Engineer: What is the target, and where does the binder sit on it?

Analyst: It is MraZ, a transcriptional regulator from an Ignavibacteria bacterium. The site combines largely hydrophobic helix surfaces with strands and loops that carry charged and aromatic side chains. All structures and changes in binding here are predictions, not measurements.

Engineer: The target sequence is: MCLREPSEIIKTHLISEEELAEKFKGFTGSFRYSVDAKNRISIPARLRREISEDLDKRFIILSDTDDKCIKLYPQSVFRNILESISKANPFNPVNAYARRRLLANVYEEEMDGQYRIKLPGELLKKTNINGECLVIGVGDYIEIWNPEEFEKYLKESTDQFQGNFGELLASVMNDTK

The starting design, a 69-residue minibinder, is: MSEEQKKRIKELQQEIKQVSRMYTAAAVMLQIAKEEGDKESIKEIRQFMKMLRKARAQLIKEMLKILNS

Predicted complex (target, then binder):
């Protein structure tokens, strides 16, 4: 067994709460959790502190387009992303129409009093999550993965892309269409 | 954790955040292309998203390696 002990993962993330809040804005790290019999998962306390205290008890939930993970966006984060897309081309009615269609096709759930959120059964099935999972922070939203699929995902990075991130970003920005 | 490692974690966190936001924006554009039936845009956007996923996986792997060291 090559799995790390939970205490080692916790020790790795035991930077003081004040230090973490100031130095690592946004979510970082990984957590092993289980989806319970009612399809709920606990939201880690560190993530709860990074989510707006008064507005972001609701999450927008959808699967990745390749059905590899479940994505949980705090409602305000998702709204801000959509507003950024709309501002880039505010006179394009297709963007506004597509934005409304996207919102109609996502799931919305609220954390309960024990900071758990219900994951749609359809998404759990698509992503092959049926018990143990990894909860991964990816900036200002959360991904939930089947652990074996996450390991495959990480191996992909060593096989095909070793480029400088700054060069990749510059290429993407110059290639806007 | 050393000061050099802390600085690198900050950089990685910001890079992961940036690529993750780009991926979300691309996903919205993909939905638009699907509704328009634009097969060429669908292919281009999917390839772009694939590149972003791989770049992001590398960043996450590096971050976790530092956090677990």
């Amino acid at each position: 067994m090559c799995l790390r002990e939970p205490s080692e993962i916790i020790k790795t993330h035991l930077i003081s709460e004040e230090e973490l809040a100031e130095k690592f804005k946004g979510f970082t790290g990984s957590f092993r959790y289980s989806v319970d019999a009612k399809n709920r998962i606990s939201i880690p306390a560190r993530l709860r502190r990074e989510i707006s205290e008064d507005l972001d008890k609701r999450f927008i939930i959808l699967s990745d387009t390749d059905d590899k993970c479940i994505k949980l966006y705090p409602q305000s984060v998702f709204r801000n992303i959509l507003e950024s897309i709309s501002k880039a081309n505010p006179f394009n009615p297709v963007n506004a129409y597509a934005r409304r269609r996207l919102l109609a096709n996502v799931y919305e759930e609220e954390m309960d009093g024990q900071y758990r959120i219900k994951l749609p059964g359809e998404l759990l099935k698509k992503t092959n999550i049926n018990g143990e999972c990894l909860v991964i922070g990816v900036g200002d939203y959360i991904e939930i993965w089947n652990p074996e699929e996450f390991e495959k995902y990480l191996k992909e990075s060593t096989d095909q892309f070793q480029g400088n991130f700054g060069e990749l970003l510059a290429s993407v920005m110059n290639d806007t269409k | 954790m050393s000061e050099e490692q802390k600085k690198r974690i900050k950089e990685l966190q910001q890079e992961i955040k940036q690529v993750s936001r780009m991926y979300t924006a691309a996903a919205v554009m993909l939905q638009i292309a699907k509704e328009e039936g634009d097969k060429e845009s669908i292919k281009e956007i999917r390839q772009f998203m694939k590149m972003l996923r791989k770049a992001r996986a590398q960043l996450i792997k590096e971050m976790l390696k530092i956090l677990n060291s």

How does it meet the target?

Analyst: With two helices. The first runs past the target's Tyr141, Ile85 and Arg101, and the second past its Tyr153, Leu154 and Phe165.

Engineer: Each round mutates the best binder so far, the incumbent. Is I9V/E35R/R56F tolerated without loss of affinity?

Analyst: No, the predicted loss is large. In the incumbent, binder Ile9 touches target Phe24, and binder Glu35 and Arg56 form salt bridges with target Arg101 and Glu143. Neither replacement at 35 or 56 can form those bridges. The variant has no reliable placement, however, and no single mutation can be blamed.

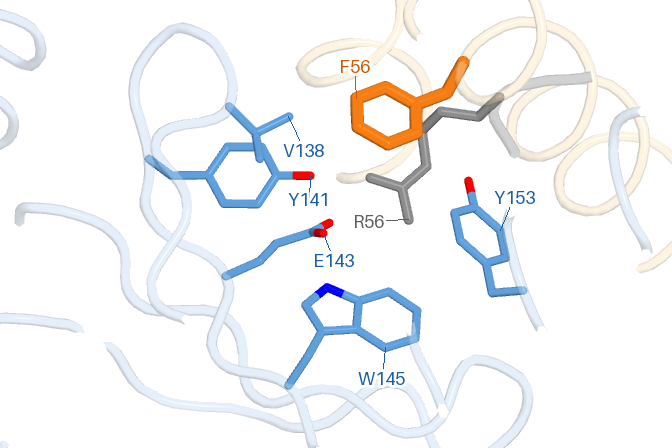
R56F near target Glu143 and Tyr153, with the old side chain gray, the new one orange and target residues blue. Throughout, dashed lines are the polar contacts of just the one model drawn; the description keeps to bonds found in a majority of the models.

Engineer: Is V19E/L30Q/A57V likely to be harmful to binding?

Analyst: Yes, likely very harmful, and the binding mode becomes uncertain. On the first helix, Val19 touches target Phe165 and Leu30 touches target Thr65; both turn polar. On the second, Ala57 lies against target Tyr153 and Leu154, where a branched valine may be crowded. Any of these could be responsible.

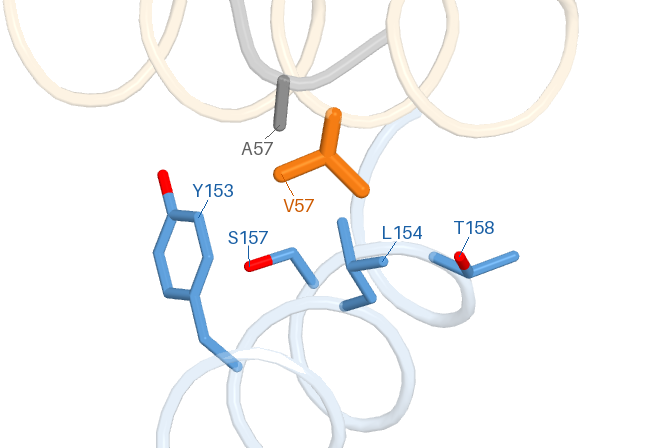
A57V beside target Tyr153, Leu154 and Ser157.

Engineer: Would I32M/K54R/R56W be considered an affinity-maturing change?

Analyst: No, it sharply erodes predicted affinity, leaving no dependable model of the complex. Binder Ile32 normally meets target Ala98, while binder Lys54 only grazes the surface around target Ser157. Losing the charge at 56 is again a suspect, though it is not isolated.

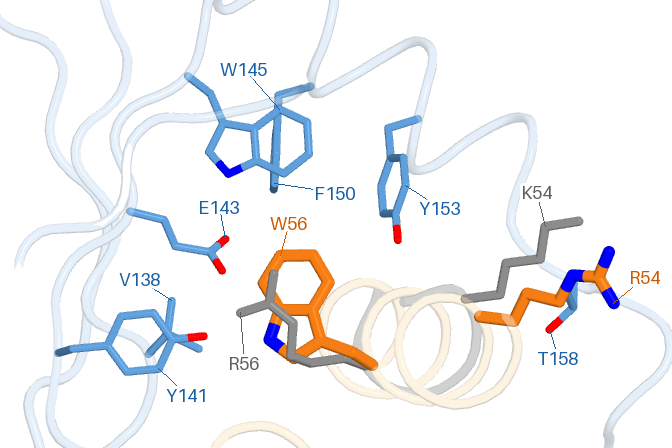
R56W and K54R, with target Glu143, Trp145 and Tyr153.

Engineer: Can I9T/M29R/L64F be made without losing affinity?

Analyst: No, affinity is predicted to fall. Threonine makes binder position 9 smaller and more polar where it touched target Phe24. Binder Met29 and Leu64 have no stable contact to lose, and the variant's position is unclear, so the contacts explain little.

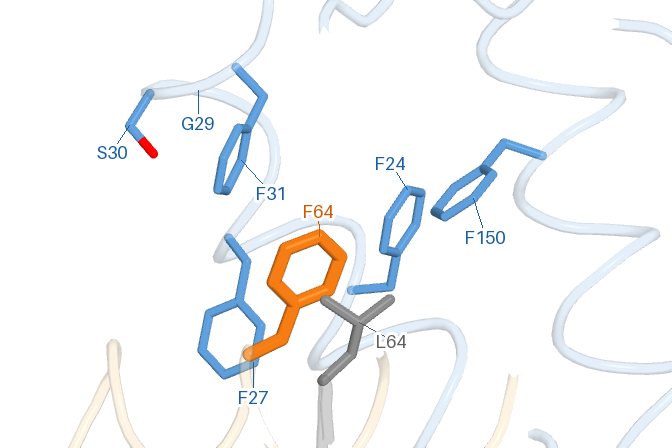
L64F with target Phe24, Phe27 and Phe31.

Engineer: Is R56Y alone likely to harm binding?

Analyst: Yes, likely severely, with no trustworthy arrangement remaining. Arg56, on the binder's second helix, pairs with target Glu143 and hydrogen-bonds to target Tyr153. Tyrosine can hydrogen-bond but is uncharged and rigid. All three aromatics tried here come with large predicted losses, suggesting a need for a flexible, positive side chain.

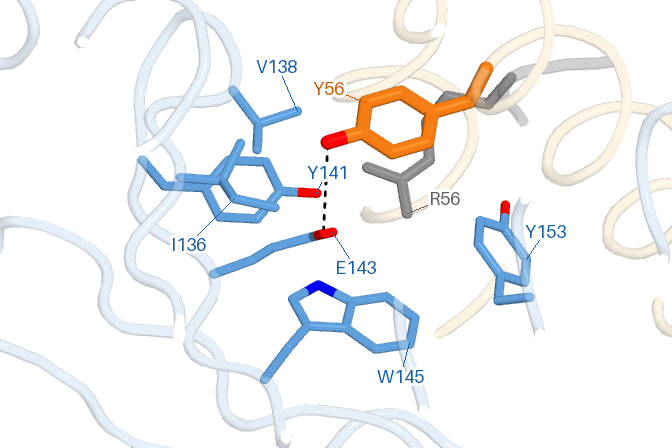
R56Y among target Tyr141, Glu143, Trp145 and Tyr153.

Engineer: Would I32H mature affinity?

Analyst: No, predicted affinity drops steeply and the binder cannot be placed with confidence. Ile32, late in the first helix, makes a nonpolar contact with target Ala98. A polar ring may suit that spot poorly. Methionine also appeared in a much weaker prediction, so isoleucine's shape could matter too, though that round had other mutations.

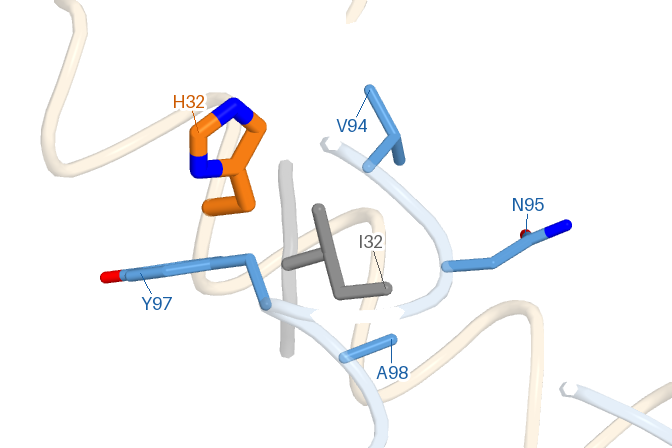
I32H near target Val94 and Ala98.

Engineer: Is I16F/K61N tolerated?

Analyst: No, much of the predicted affinity is lost. Binder Ile16 has no consistent contact, and binder Lys61 rests against target Thr158. Phenylalanine adds bulk and asparagine shortens the reach, but without a credible placement the cause stays open.

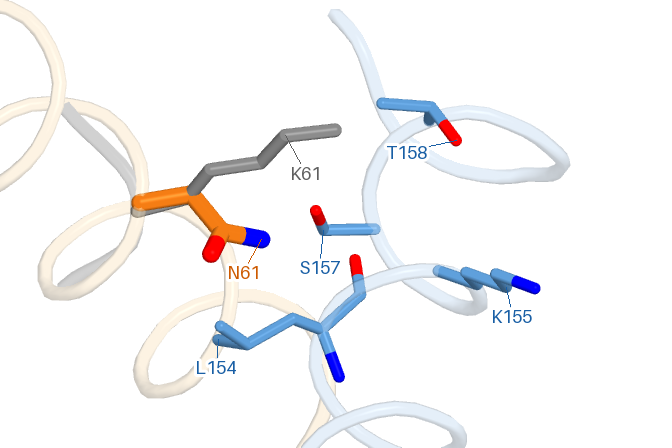
K61N near target Leu154 and Thr158, with the variant laid onto the earlier design's pose.

Engineer: Is Q58V likely to hurt binding?

Analyst: No, it is likely beneficial, and it becomes the incumbent. Gln58, on the second helix, touched target Phe161; valine meets target Thr158 and Phe165 instead. A nonpolar side chain plausibly suits this aromatic stretch better than an amide. The binder also shifts, bringing its Tyr23 and Arg53 against target Asp67 and its Gln13 away from target Phe24.

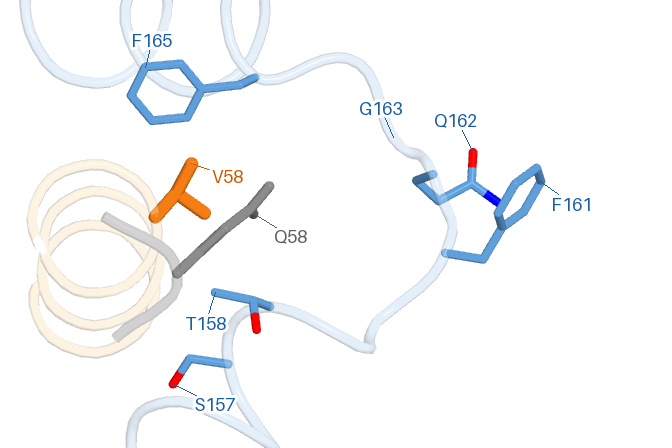
Q58V with target Thr158, Phe161 and Phe165.

Engineer: Would L52T/I60E count as affinity-maturing?

Analyst: No, it erodes predicted affinity badly, and no convincing complex emerges. The binder's Leu52 and Ile60 cover target Val172 and Leu154, respectively. Polar replacements probably weaken these hydrophobic contacts, though their shares cannot be separated.

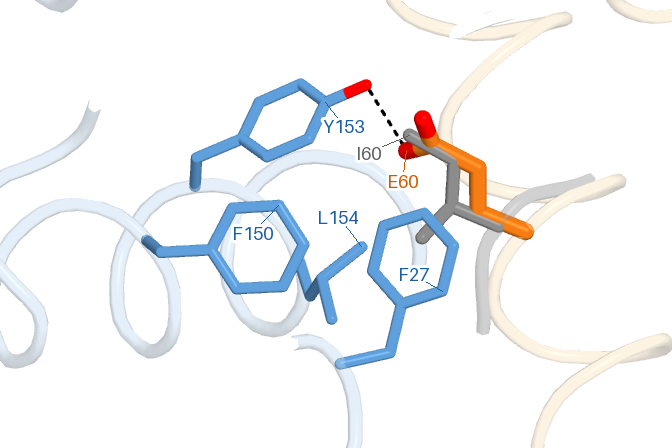
I60E near target Phe150, Tyr153 and Leu154.

Engineer: Is Y23E tolerated without loss of affinity?

Analyst: Yes, and predicted affinity even improves, so it is carried forward. Tyr23, midway along the first helix, hydrogen-bonded to target Asp64 and Asp67 and lay against target Lys71. Glutamate forms a salt bridge with that lysine, and an unfavorable approach between binder Arg56 and the same lysine disappears. These gains apparently outweigh placing an acid near target Asp64 and Glu143.

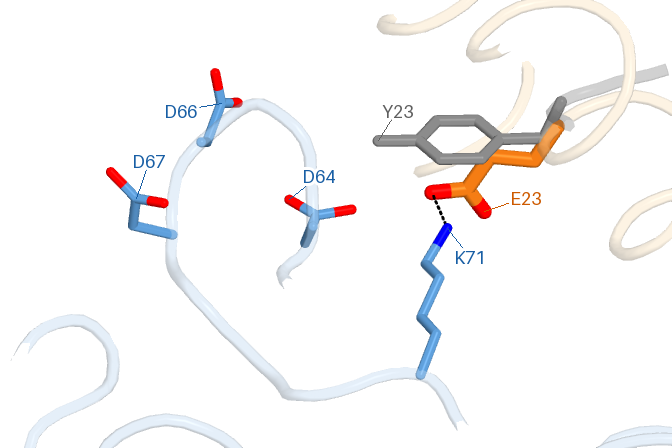
Y23E with target Asp64, Asp67 and Lys71.

Engineer: Is R53F likely to be harmful?

Analyst: Yes, likely harmful. Binder Arg53 hydrogen-bonds to target Thr65 and pairs with target Asp66. Phenylalanine gives that up for contacts with target Lys68, Trp145 and Tyr153, keeping the backbone hydrogen bond to Tyr153. The binder shifts and its Arg46 takes over the bridge to Asp66, seemingly without making up the loss. This acidic loop appears to prefer a positive partner at 53.

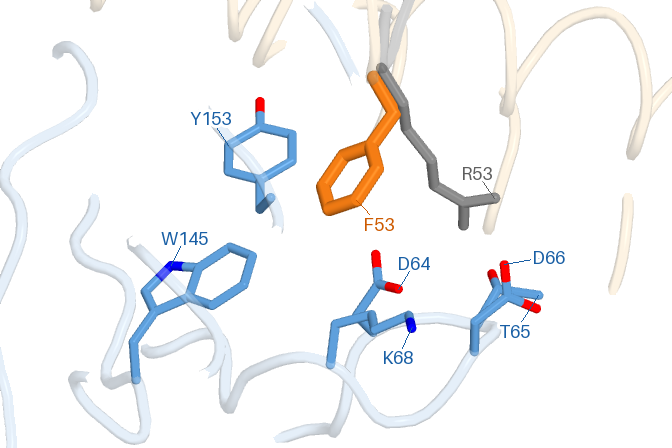
R53F with target Asp66, Lys68, Trp145 and Tyr153.

Engineer: Would E23V be an affinity-maturing change?

Analyst: No, predicted affinity declines. Valine removes binder Glu23's repulsion with nearby target acids, but also its salt bridge, and only brushes target Asp67, Lys71 and Tyr141. With glutamate ahead of both tyrosine and valine, pairing with Lys71 looks like the useful feature.

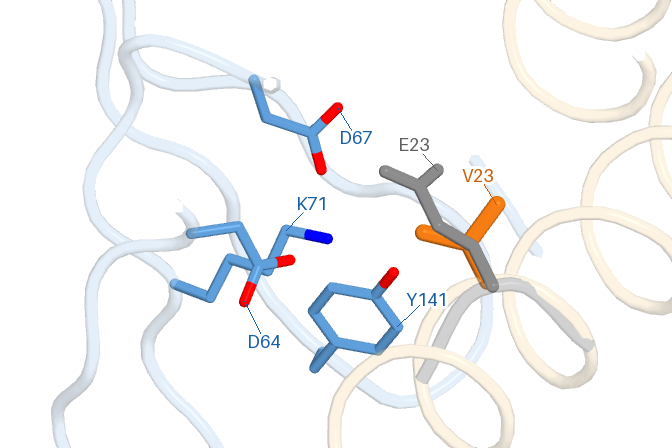
E23V with target Asp64, Asp67, Lys71 and Tyr141.

Engineer: Is A26R/E35R/A55V tolerated?

Analyst: Yes, with predicted affinity about unchanged, so the incumbent stays. Binder position 26, previously without a steady partner, gains a salt bridge to target Asp175. Binder Val55 adds target Phe165 to alanine's contact with Leu168. Meanwhile, binder position 35 trades its salt bridge to target Arg101 and hydrogen bond to Asn105 for a like-charge encounter with Arg101. The binder shifts, and gains and losses may cancel.

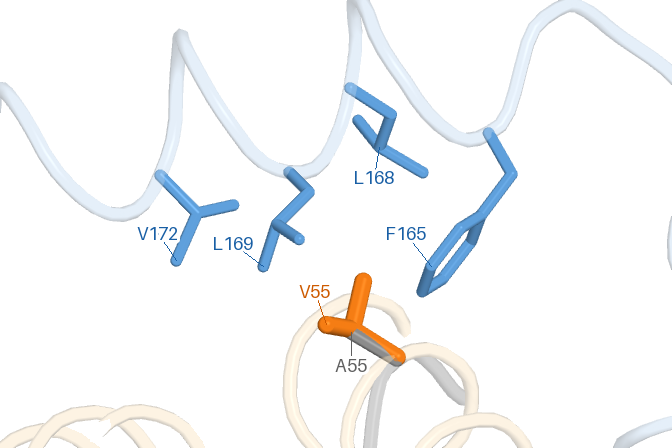
A55V with target Phe165, Leu168, Leu169 and Val172.

Engineer: Is E35Q/A57D likely to damage binding?

Analyst: Yes, likely a great deal. Binder Gln35 still touches target Arg101 but loses the salt bridge. Binder Asp57 hydrogen-bonds to target Tyr153 and Ser157, yet puts a charge against Leu154, and binder Arg53 loses its backbone bond to Tyr153. The previous round lost the Arg101 bridge with no net penalty, so I suspect Asp57, though neither mutation is tested alone.

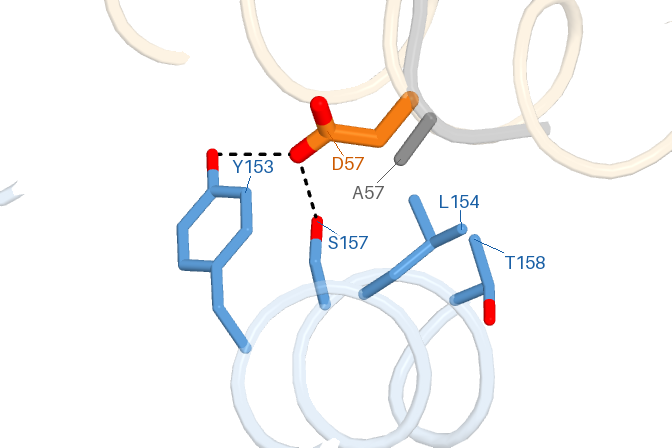
A57D with target Tyr153, Leu154 and Ser157.

Engineer: Would I16V/K17D/E23H mature affinity?

Analyst: No, the predicted erosion is large and the binding mode is unresolved. In the incumbent, binder Ile16 now touches target Val138, and binder Lys17 lies along target Gly139 and Asp140. The mutations shorten the former, put an acid near Asp140, and remove the negative partner of target Lys71. Each could contribute.

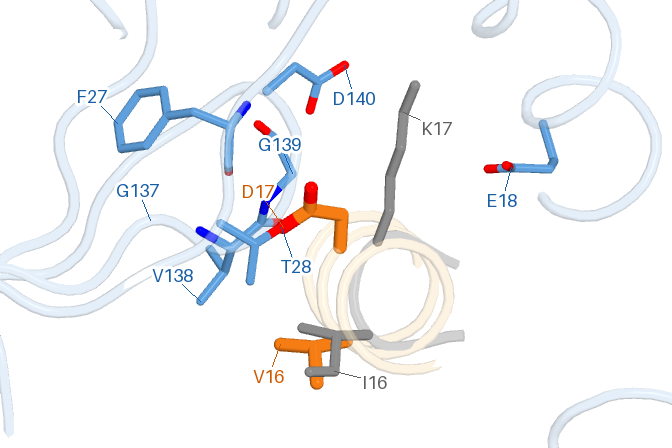
K17D and I16V near target Val138, Gly139 and Asp140, with the variant laid onto the earlier design's pose.

Engineer: Is A55L/V58W tolerated without loss of affinity?

Analyst: Yes, and it is predicted to bind better, making it the incumbent. Binder Ala55 reached only target Leu168; leucine also meets Phe161, Leu169 and Val172. At binder position 58, tryptophan exchanges valine's contacts with target Thr158 and Phe165 for Phe161 and Leu168. Larger nonpolar side chains probably cover this surface more fully, although the binder shifts, its Met22 leaves target Val172, and the credit belongs to the pair.

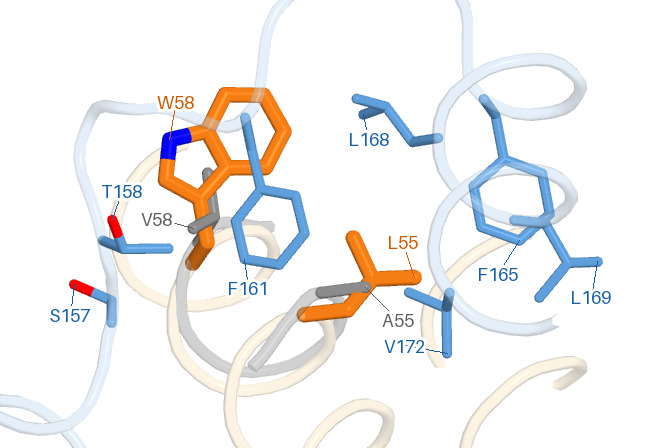
A55L and V58W with target Phe161, Phe165, Leu168, Leu169 and Val172.

Engineer: Is E3L likely to be harmful to binding?

Analyst: No, likely neutral, and it is not kept. Position 3 lies at the start of the binder's first helix, where neither side chain holds a target contact. Binder Met1 and Ile9 slip off target Phe24 with little apparent consequence.

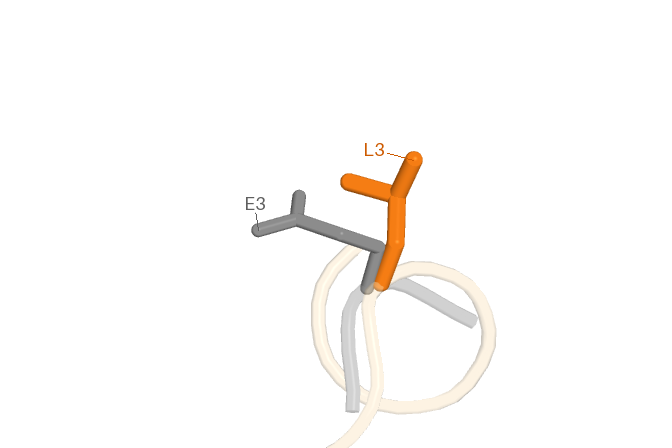
E3L, with no target residue close enough to be drawn.

Engineer: Would K10V/S20A/R56K be considered affinity-maturing?

Analyst: Yes, it raises predicted affinity and is kept. Binder position 10 has no lasting contact before or after. Binder Ala20 retains serine's contacts with target Val138 and Tyr141, including the backbone hydrogen bond. Binder Lys56 preserves the salt bridge to target Glu143, which the aromatics could not offer, but loses the bond to Tyr153 and approaches positive Lys71. A shift brings binder Glu15, Ile16 and Gln18 against target Leu169, Val138 and Met173, respectively. The contacts do not reveal which mutation helps.

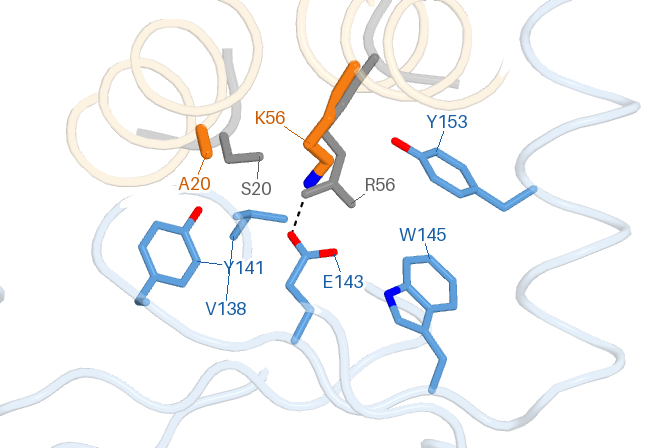
R56K and S20A with target Val138, Tyr141, Glu143 and Tyr153.

Engineer: Which design comes out best overall?

Analyst: That one, carrying K10V/S20A/Y23E/A55L/R56K/Q58W relative to the start. Its predicted binding is far better, and its interface is modelled with confidence. The sequence is: MSEEQKKRIVELQQEIKQVARMETAAAVMLQIAKEEGDKESIKEIRQFMKMLRKLKAWLIKEMLKILNS

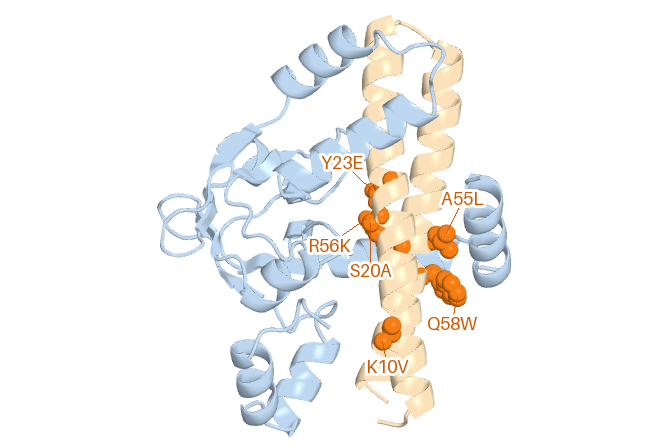
The whole final complex, with the target pale blue, the binder pale orange and side chains that differ from the start as orange spheres.

Engineer: What does this target want from a binder?

Analyst: The predictions favor matched charges beside broad hydrophobic contact. Binder position 23 wants an acid for target Lys71, position 56 lysine or arginine for target Glu143, and position 53 arginine for the target's acidic loop from Asp64 to Asp67. Binder Leu55 and Trp58 together suit the target's Phe165, Leu168, Leu169 and Val172.

Other contacts persist without being tested singly. Binder Thr24 hydrogen-bonds to target Tyr73, binder Arg21 and Glu35 pair with target Asp140 and Arg101, binder Val28 meets target Leu82, Ile85 and Leu102, and binder Ala57 and Ile60 cover target Leu154.

The predictions argue against aromatics at binder positions 53 and 56, histidine in place of Ile32, and giving up the acid at 23. Less certainly, since those mutations came with others, they favor keeping 57 small and keeping both 57 and 60 uncharged.